# Substitutions in a minibinder against SdhE

The target is the FAD assembly factor SdhE from Pseudomonadota.

Target sequence: MDHARLKRLRIRAWRRGFREMDLILGPFADQHAQDLDDAELAAFEALLTADDQDVYGWIIGREPPAPEHDTSLLKKLQAFDPSQGPARGA

Starting binder sequence: SKYGEELIVRVRLDGEAVTIPLSLAGKRVAITFTASTLQDSLSTLSKAEVADLLRYDAKNKMSEEGVRTDVEVSVDGNIYTIIVREIR

Computed backbone of the complex, before any changes:
């Protein structure tokens, strides 16, 4: 397992500056990134370079994903339930 | 025109805690780092990746205030230049 790669991924996932995305991508990375295979990790890294408004629309099912992001990683994000994630703000 | 207001901010990121205020189109947001989170980012990510974090953070925080923006971030040494342009 590449701990440096996982740490890099988690930092990027948690700091989008977009509350809804931070609360999906961050907890998903913390909970599941160590269980992703190399192709899924690469897909996650690539997804983090896309426009966050587009990614959000793909995750919540409002738009079909671009073909290069239509991966098993994205399907796992779509199925992820963030309801038990980090604390809510006041 | 396509663009309204423009903001240019230069910040040194060297591991000390920092707050980067951004004021544009009558809205004020901030990018913040504690010393520990900044040190983690600087030791783990390339400078280009840190610049991307700033770009996403600025764009998305402004979007939460209802301001559409194009954001560019460049880096020279430890100085990051954040250019935020309002899209009308």
């Amino acid at each position: 397992m590449d701990h440096a790669r996982l740490k890099r991924l988690r930092i990027r996932a948690w700091r989008r500056g977009f509350r809804e995305m931070d609360l999906i991508l961050g907890p998903f990375a913390d909970q599941h990134a160590q269980d992703l295979d190399d192709a899924e990790l690469a897909a996650f890294e690539a997804l983090l370079t896309a426009d966050d408004q587009d990614v959000y629309g793909w995750i919540i099912g409002r738009e079909p994903p671009a073909p290069e992001h239509d991966t098993s990683l994205l399907k796992k994000l779509q199925a992820f339930d963030p309801s038990q994630g980090p604390a809510r703000g006041a | 025109s396509k663009y309204g207001e423009e903001l240019i901010v230069r910040v040194r990121l060297d591991g000390e805690a920092v707050t980067i205020p951004l004021s544009l189109a009558g809205k004020r947001v901030a990018i913040t780092f504690t010393a520990s989170t900044l040190q983690d980012s600087l030791s783990t990510l390339s400078k280009a990746e840190v610049a991307d974090l700033l770009r996403y953070d600025a764009k998305n925080k402004m979007s939460e205030e209802g301001v559409r923006t194009d954001v560019e971030v460049s880096v020279d040494g430890n100085i990051y230049t954040i250019i935020v342009r309002e899209i009308r």

All structures and binding outcomes here are computed rather than measured.

## T32P

With T32P, predicted affinity stays about where it was. Binder Thr32, in strand 3, hydrogen-bonds to target Arg15 through its backbone, and proline keeps that bond, which may explain the tolerance. The starting design remains the parent.

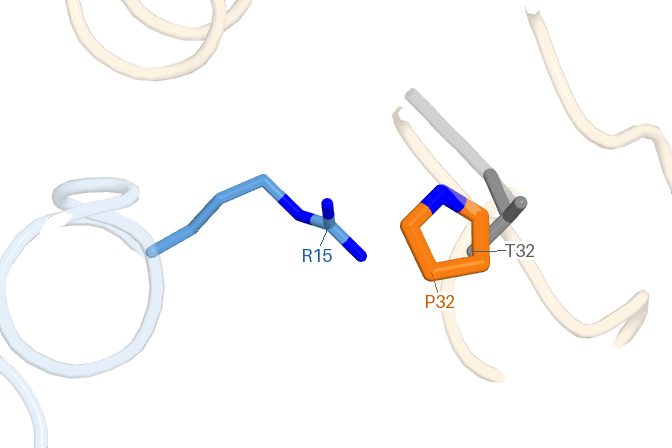
T32P beside target Arg15, with the old side chain gray, the new one orange and target residues blue. These views use one predicted model apiece and draw its polar contacts as dashes; the text goes by what most predictions agree on, which may be fewer bonds.

## D40S

The D40S variant is expected to lose a lot of affinity. Binder Asp40, in helix 1, forms a salt bridge with target Lys7, and with serine no reliable binding arrangement emerges. Removing negative charge beside this basic helix is a likely cause.

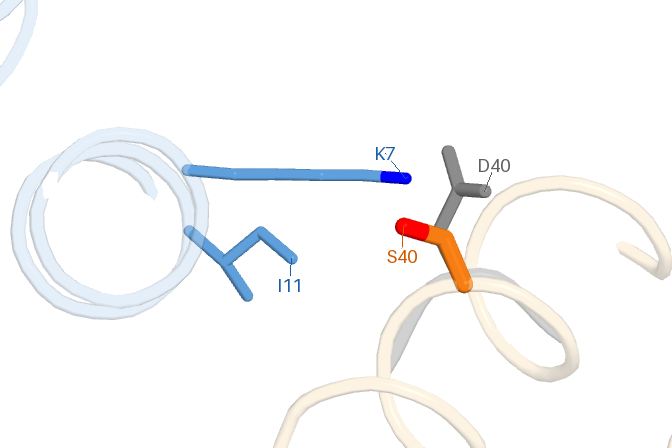
D40S laid onto the parent's pose, near target Lys7 and Ile11.

## Y56D

The modelled effect of Y56D on binding is neutral, so the parent stays. Binder Tyr56, in helix 2, rests against target Arg16 and Asp52 and hydrogen-bonds to the backbone of Leu48, Thr49 and Ala50. Aspartate trades all this for a salt bridge with Arg16, apparently an even exchange.

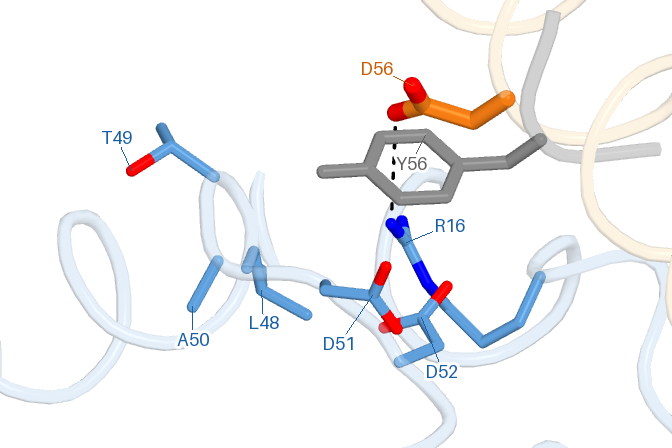
Y56D with target Arg16 and Leu48 through Asp52.

## T32K/K61H

With T32K/K61H in place, the binder is predicted to bind worse. In the parent, Thr32 bonds to target Arg15 and Lys61 grazes target Gly17; the variant cannot be placed confidently. A lysine near Arg15 might be repelled, but neither substitution is tested alone.

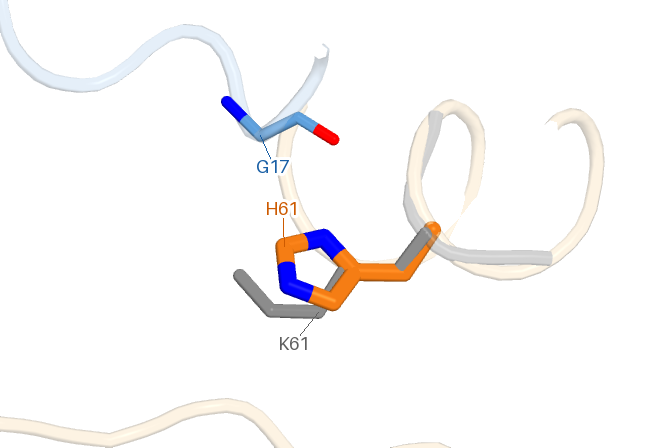
K61H next to target Gly17.

## L45D

So here's the deal with L45D: it binds far worse in the prediction. Binder Leu45, in a loop, lies against target Arg8 and Arg12, while the variant gives no dependable complex. Aspartate sounds attractive beside arginines, but this spot probably needs nonpolar contact with their hydrocarbon stems.

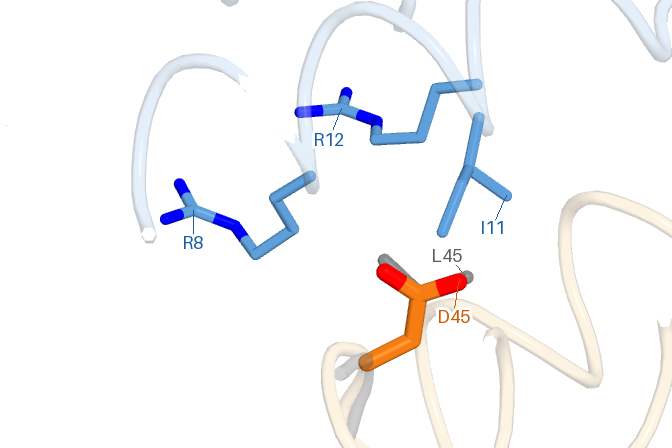
L45D laid onto the parent's pose, with target Arg8, Ile11 and Arg12.

## F33K/L53K

With F33K/L53K, computed affinity falls sharply. Binder Phe33 and Leu53 both touch target Arg15, and Leu53 also meets Arg12. The variant's placement is uncertain. Lysines plausibly replace hydrophobic packing with charge repulsion, though their separate costs are unknown.

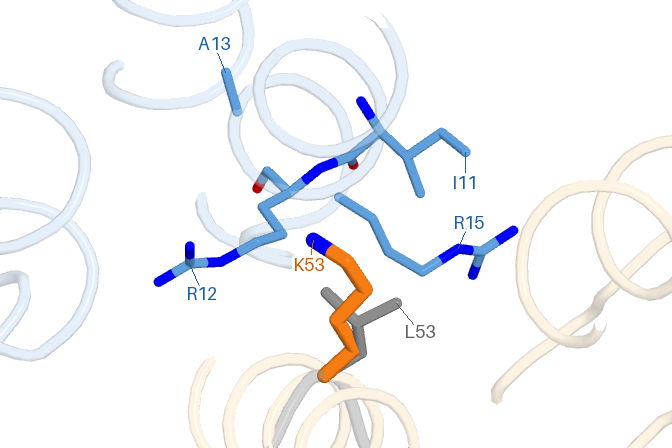
L53K laid onto the parent's pose, near target Ile11, Arg12, Ala13 and Arg15.

## D57T/E64D

The D57T/E64D variant is predicted to lose much of its affinity. In the parent, Asp57 pairs with target Arg15 and Glu64 hydrogen-bonds to the backbone of target Arg19. No convincing complex remains, which could reflect threonine's branched shape, its lack of charge or aspartate's shorter reach.

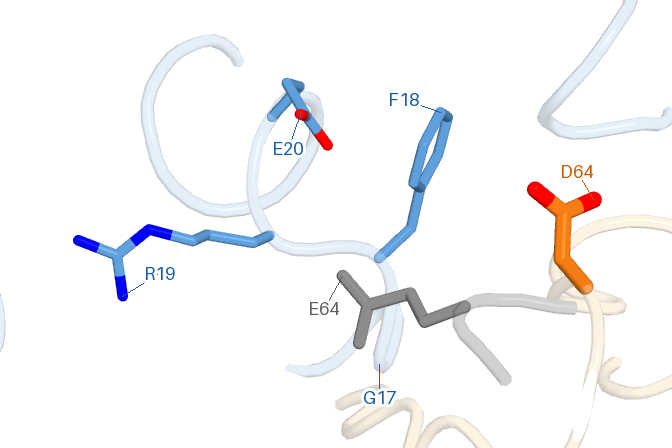
E64D laid onto the parent's pose, beside target Gly17 through Glu20.

## S41I/S63H

S41I/S63H is favorable for predicted binding and becomes the new parent. Binder Ser63 hardly reaches target Gln53, whereas histidine lies against it and forms a hydrogen bond. Binder Ile41, like the serine, only skims target Ile11, and also brushes Arg15. The contacts point toward His63, but the pair shares the credit.

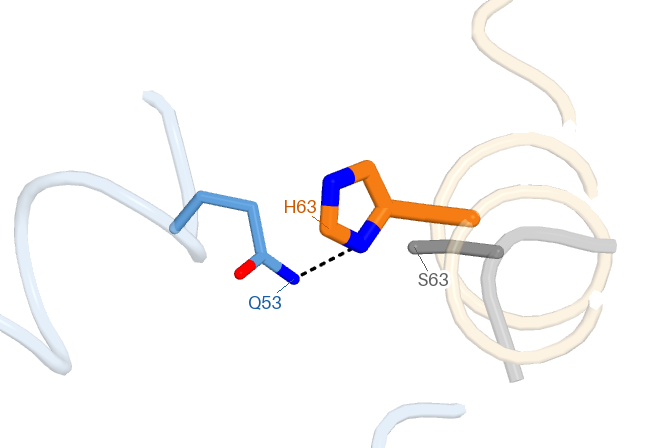
S63H beside target Gln53.

## K61L

With K61L in place, the binder is expected to bind far worse. Binder Lys61 sits against target Gly17 in this parent, and leucine makes only slight contact. Nearby, binder Asn60 loses its packing with target Asp52, and binder Glu64 loses contact with target Phe18 and Arg19. A hydrophobic residue here may disturb how helix 2 seats.

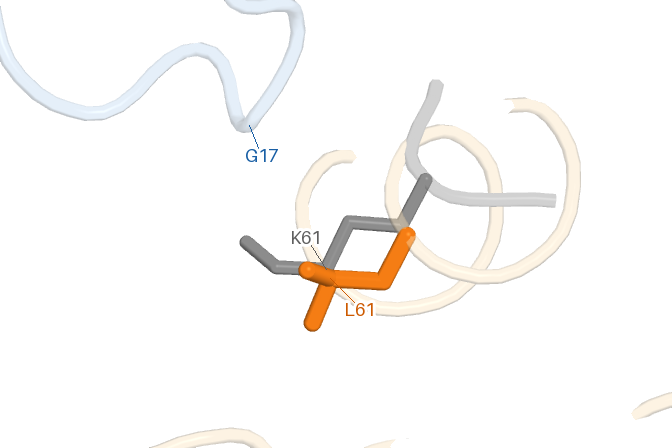
K61L next to target Gly17.

## E64Q

As for E64Q, it binds better in the model and is carried forward. Binder Glu64 sits close to target Glu20, a like charge. Glutamine hydrogen-bonds to Glu20 and keeps the packing against target Phe18, while giving up the bond to the Arg19 backbone. Relief of repulsion probably outweighs that loss.

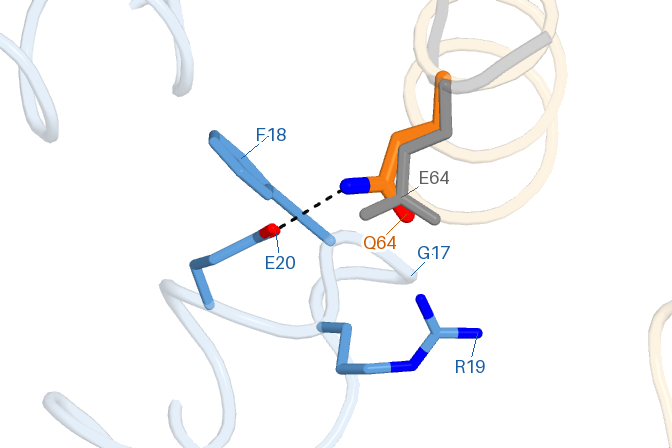
E64Q with target Gly17, Phe18, Arg19 and Glu20.

## D40Y

With D40Y, predicted affinity drops steeply. The binder's salt bridge to target Lys7 gives way to tyrosine packing against Ile11, and binder Tyr56 loses contacts with target Ala50 and Asp52. As with serine, the missing negative charge seems costly.

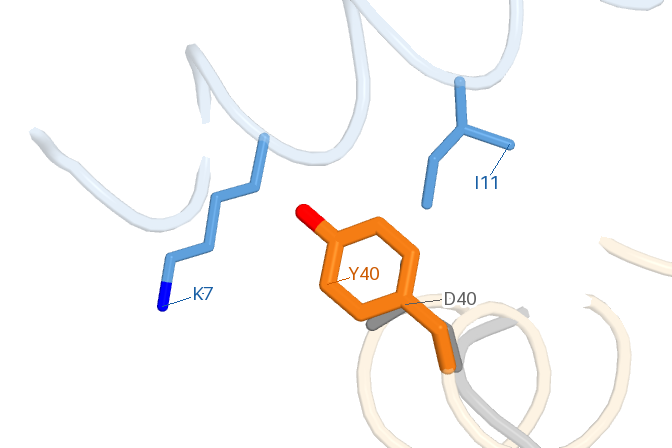
D40Y near target Lys7 and Ile11.

## Y56H/D57Q

The Y56H/D57Q variant is expected to gain a great deal of affinity and becomes the parent. Binder His56 keeps tyrosine's packing against target Arg16 and Thr49, but hydrogen-bonds to Arg16 and the Leu48 backbone instead of the Thr49 and Ala50 backbone. Binder Gln57 replaces the salt bridge to target Arg15 with a bond to its backbone, and leans on Arg16.

Other contacts shift too. Binder Thr37 meets target Arg15, binder Glu49 pairs with target Arg12, and binder Arg55 bonds to the backbone of target Thr49. Meanwhile, the binder's Thr32 and Phe33 release Arg15, and its Gln64 loses the bond to target Glu20. The binder may be settling into a better fit, which cannot be assigned to either substitution alone.

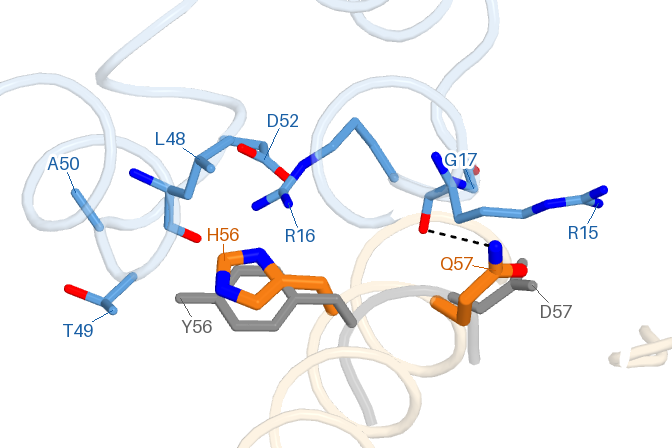
Y56H/D57Q among target Arg15, Arg16, Gly17, Leu48, Thr49, Ala50 and Asp52.

## Q57Y/H63N

The computed effect of Q57Y/H63N on binding is unfavorable. Binder Tyr57 lies along target Arg15 through Gly17 without glutamine's bond to the backbone, and binder Asn63 touches target Gln53 without histidine's hydrogen bond. Packing alone seems a poor replacement, though either change could dominate.

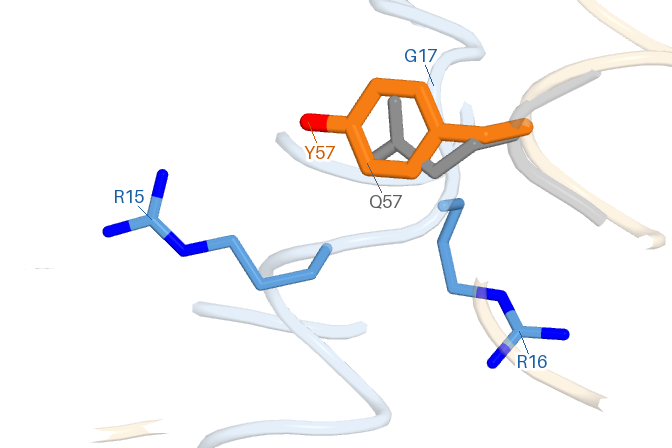
Q57Y with target Arg15, Arg16 and Gly17.

## K61N

With K61N in place, predicted binding is about the same, and the parent is kept. Both side chains only graze target Gly17. Read alongside K61L, this suggests that polarity matters more than positive charge at binder position 61, although the parents differ.

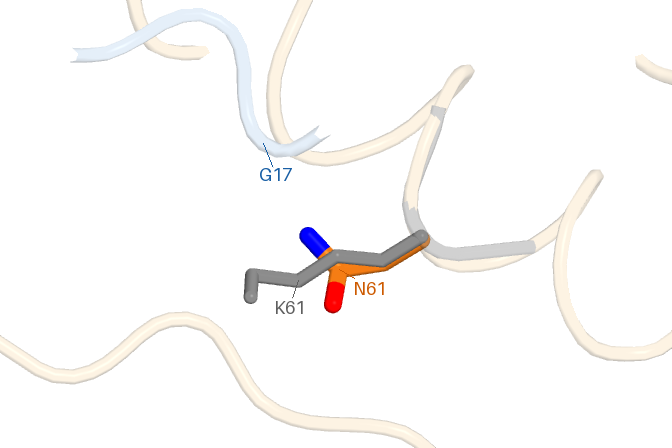
K61N next to target Gly17.

## E49H

Here's how E49H comes out: modelled binding hardly changes, so it is not adopted. Binder Glu49 forms salt bridges with target Arg8 and Arg12, while histidine simply rests against Arg12. The binder's own Asp52 picks up a salt bridge to Arg12, which may compensate.

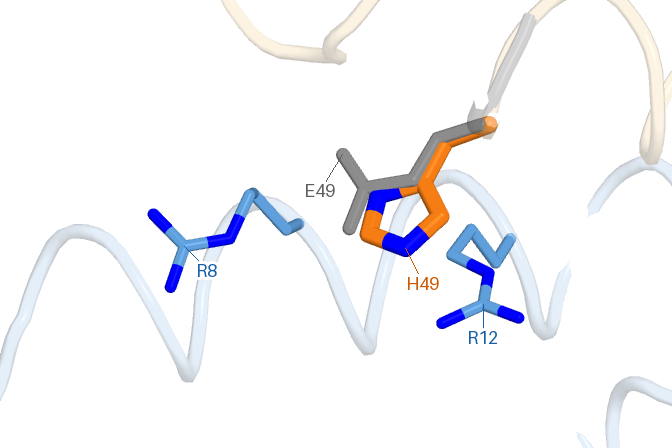
E49H near target Arg8 and Arg12.

## D40E/L53I

With D40E/L53I, expected affinity holds roughly steady and the parent stays. Binder Glu40 contacts target Ile11 instead of bridging to Lys7, while binder Ile53 keeps target Arg15 and adds Arg12. That particular salt bridge is therefore dispensable here, perhaps because negative charge is retained or because isoleucine makes up the difference.

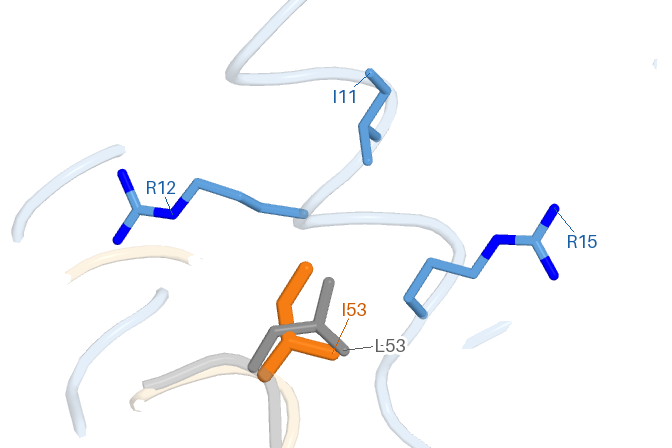
L53I with target Ile11, Arg12 and Arg15.

## T44F/E49Y

The T44F/E49Y variant is predicted to suffer a large loss of affinity. Binder Thr44 nestles among target Lys7, Arg8 and Ile11, and binder Glu49 pairs with Arg8 and Arg12. The variant has no trustworthy bound structure. Since position 49 tolerates histidine, crowding by Phe44 is a reasonable but unproven explanation.

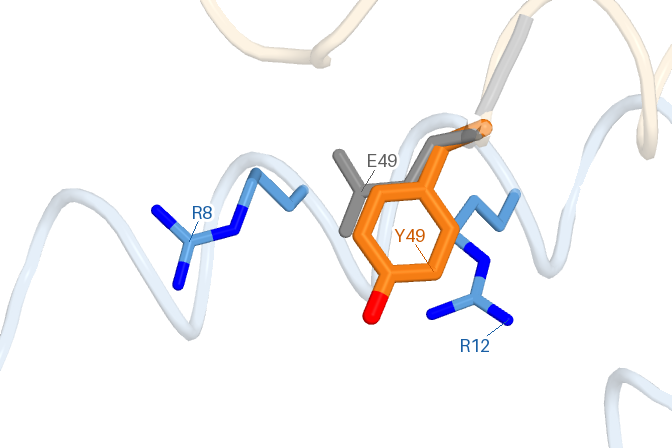
E49Y laid onto the parent's pose, near target Arg8 and Arg12.

## What SdhE wants from a binder

The best design carries S41I/Y56H/D57Q/S63H/E64Q and is predicted to bind far better than the start, with a confidently modelled interface.

Final sequence: SKYGEELIVRVRLDGEAVTIPLSLAGKRVAITFTASTLQDILSTLSKAEVADLLRHQAKNKMHQEGVRTDVEVSVDGNIYTIIVREIR

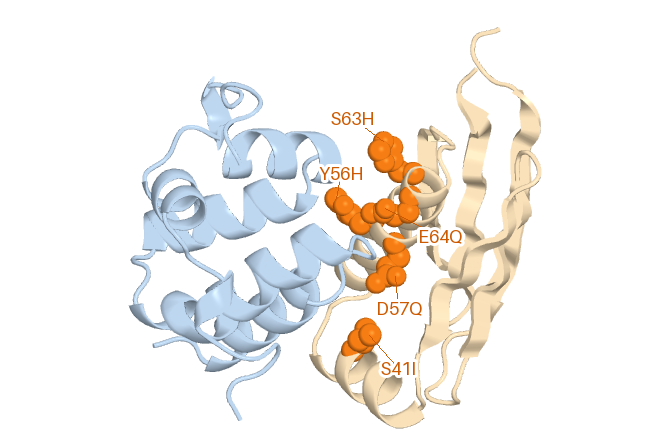
The final complex, with the target pale blue, the binder pale orange and side chains that differ from the start as orange spheres.

Against the target's basic stretch from Lys7 to Arg15, the predictions favor a mix of acids and snug packing. On the binder, that means an acidic residue at 40, compact Thr44, nonpolar Leu45 and an aliphatic residue at 53. Glu49 adds salt bridges but is replaceable by histidine.

Further along binder helix 2, they favor neutral hydrogen-bonding side chains: His56 and Gln57 together at target Arg15 and Arg16, Asn60 at target Arg16 and Asp52, and His63 (tested with Ile41) at target Gln53. Binder Arg55 and Lys59 also engage target Thr49 and Asp51, though, like Asn60, they are never varied. Glutamine is preferred to glutamate at binder position 64, and lysine or asparagine suits 61.

The predictions argue against serine or tyrosine at binder position 40, aspartate at 45 and leucine at 61. As pairs, lysines at 33 and 53 and large aromatics at 44 and 49 are also best avoided.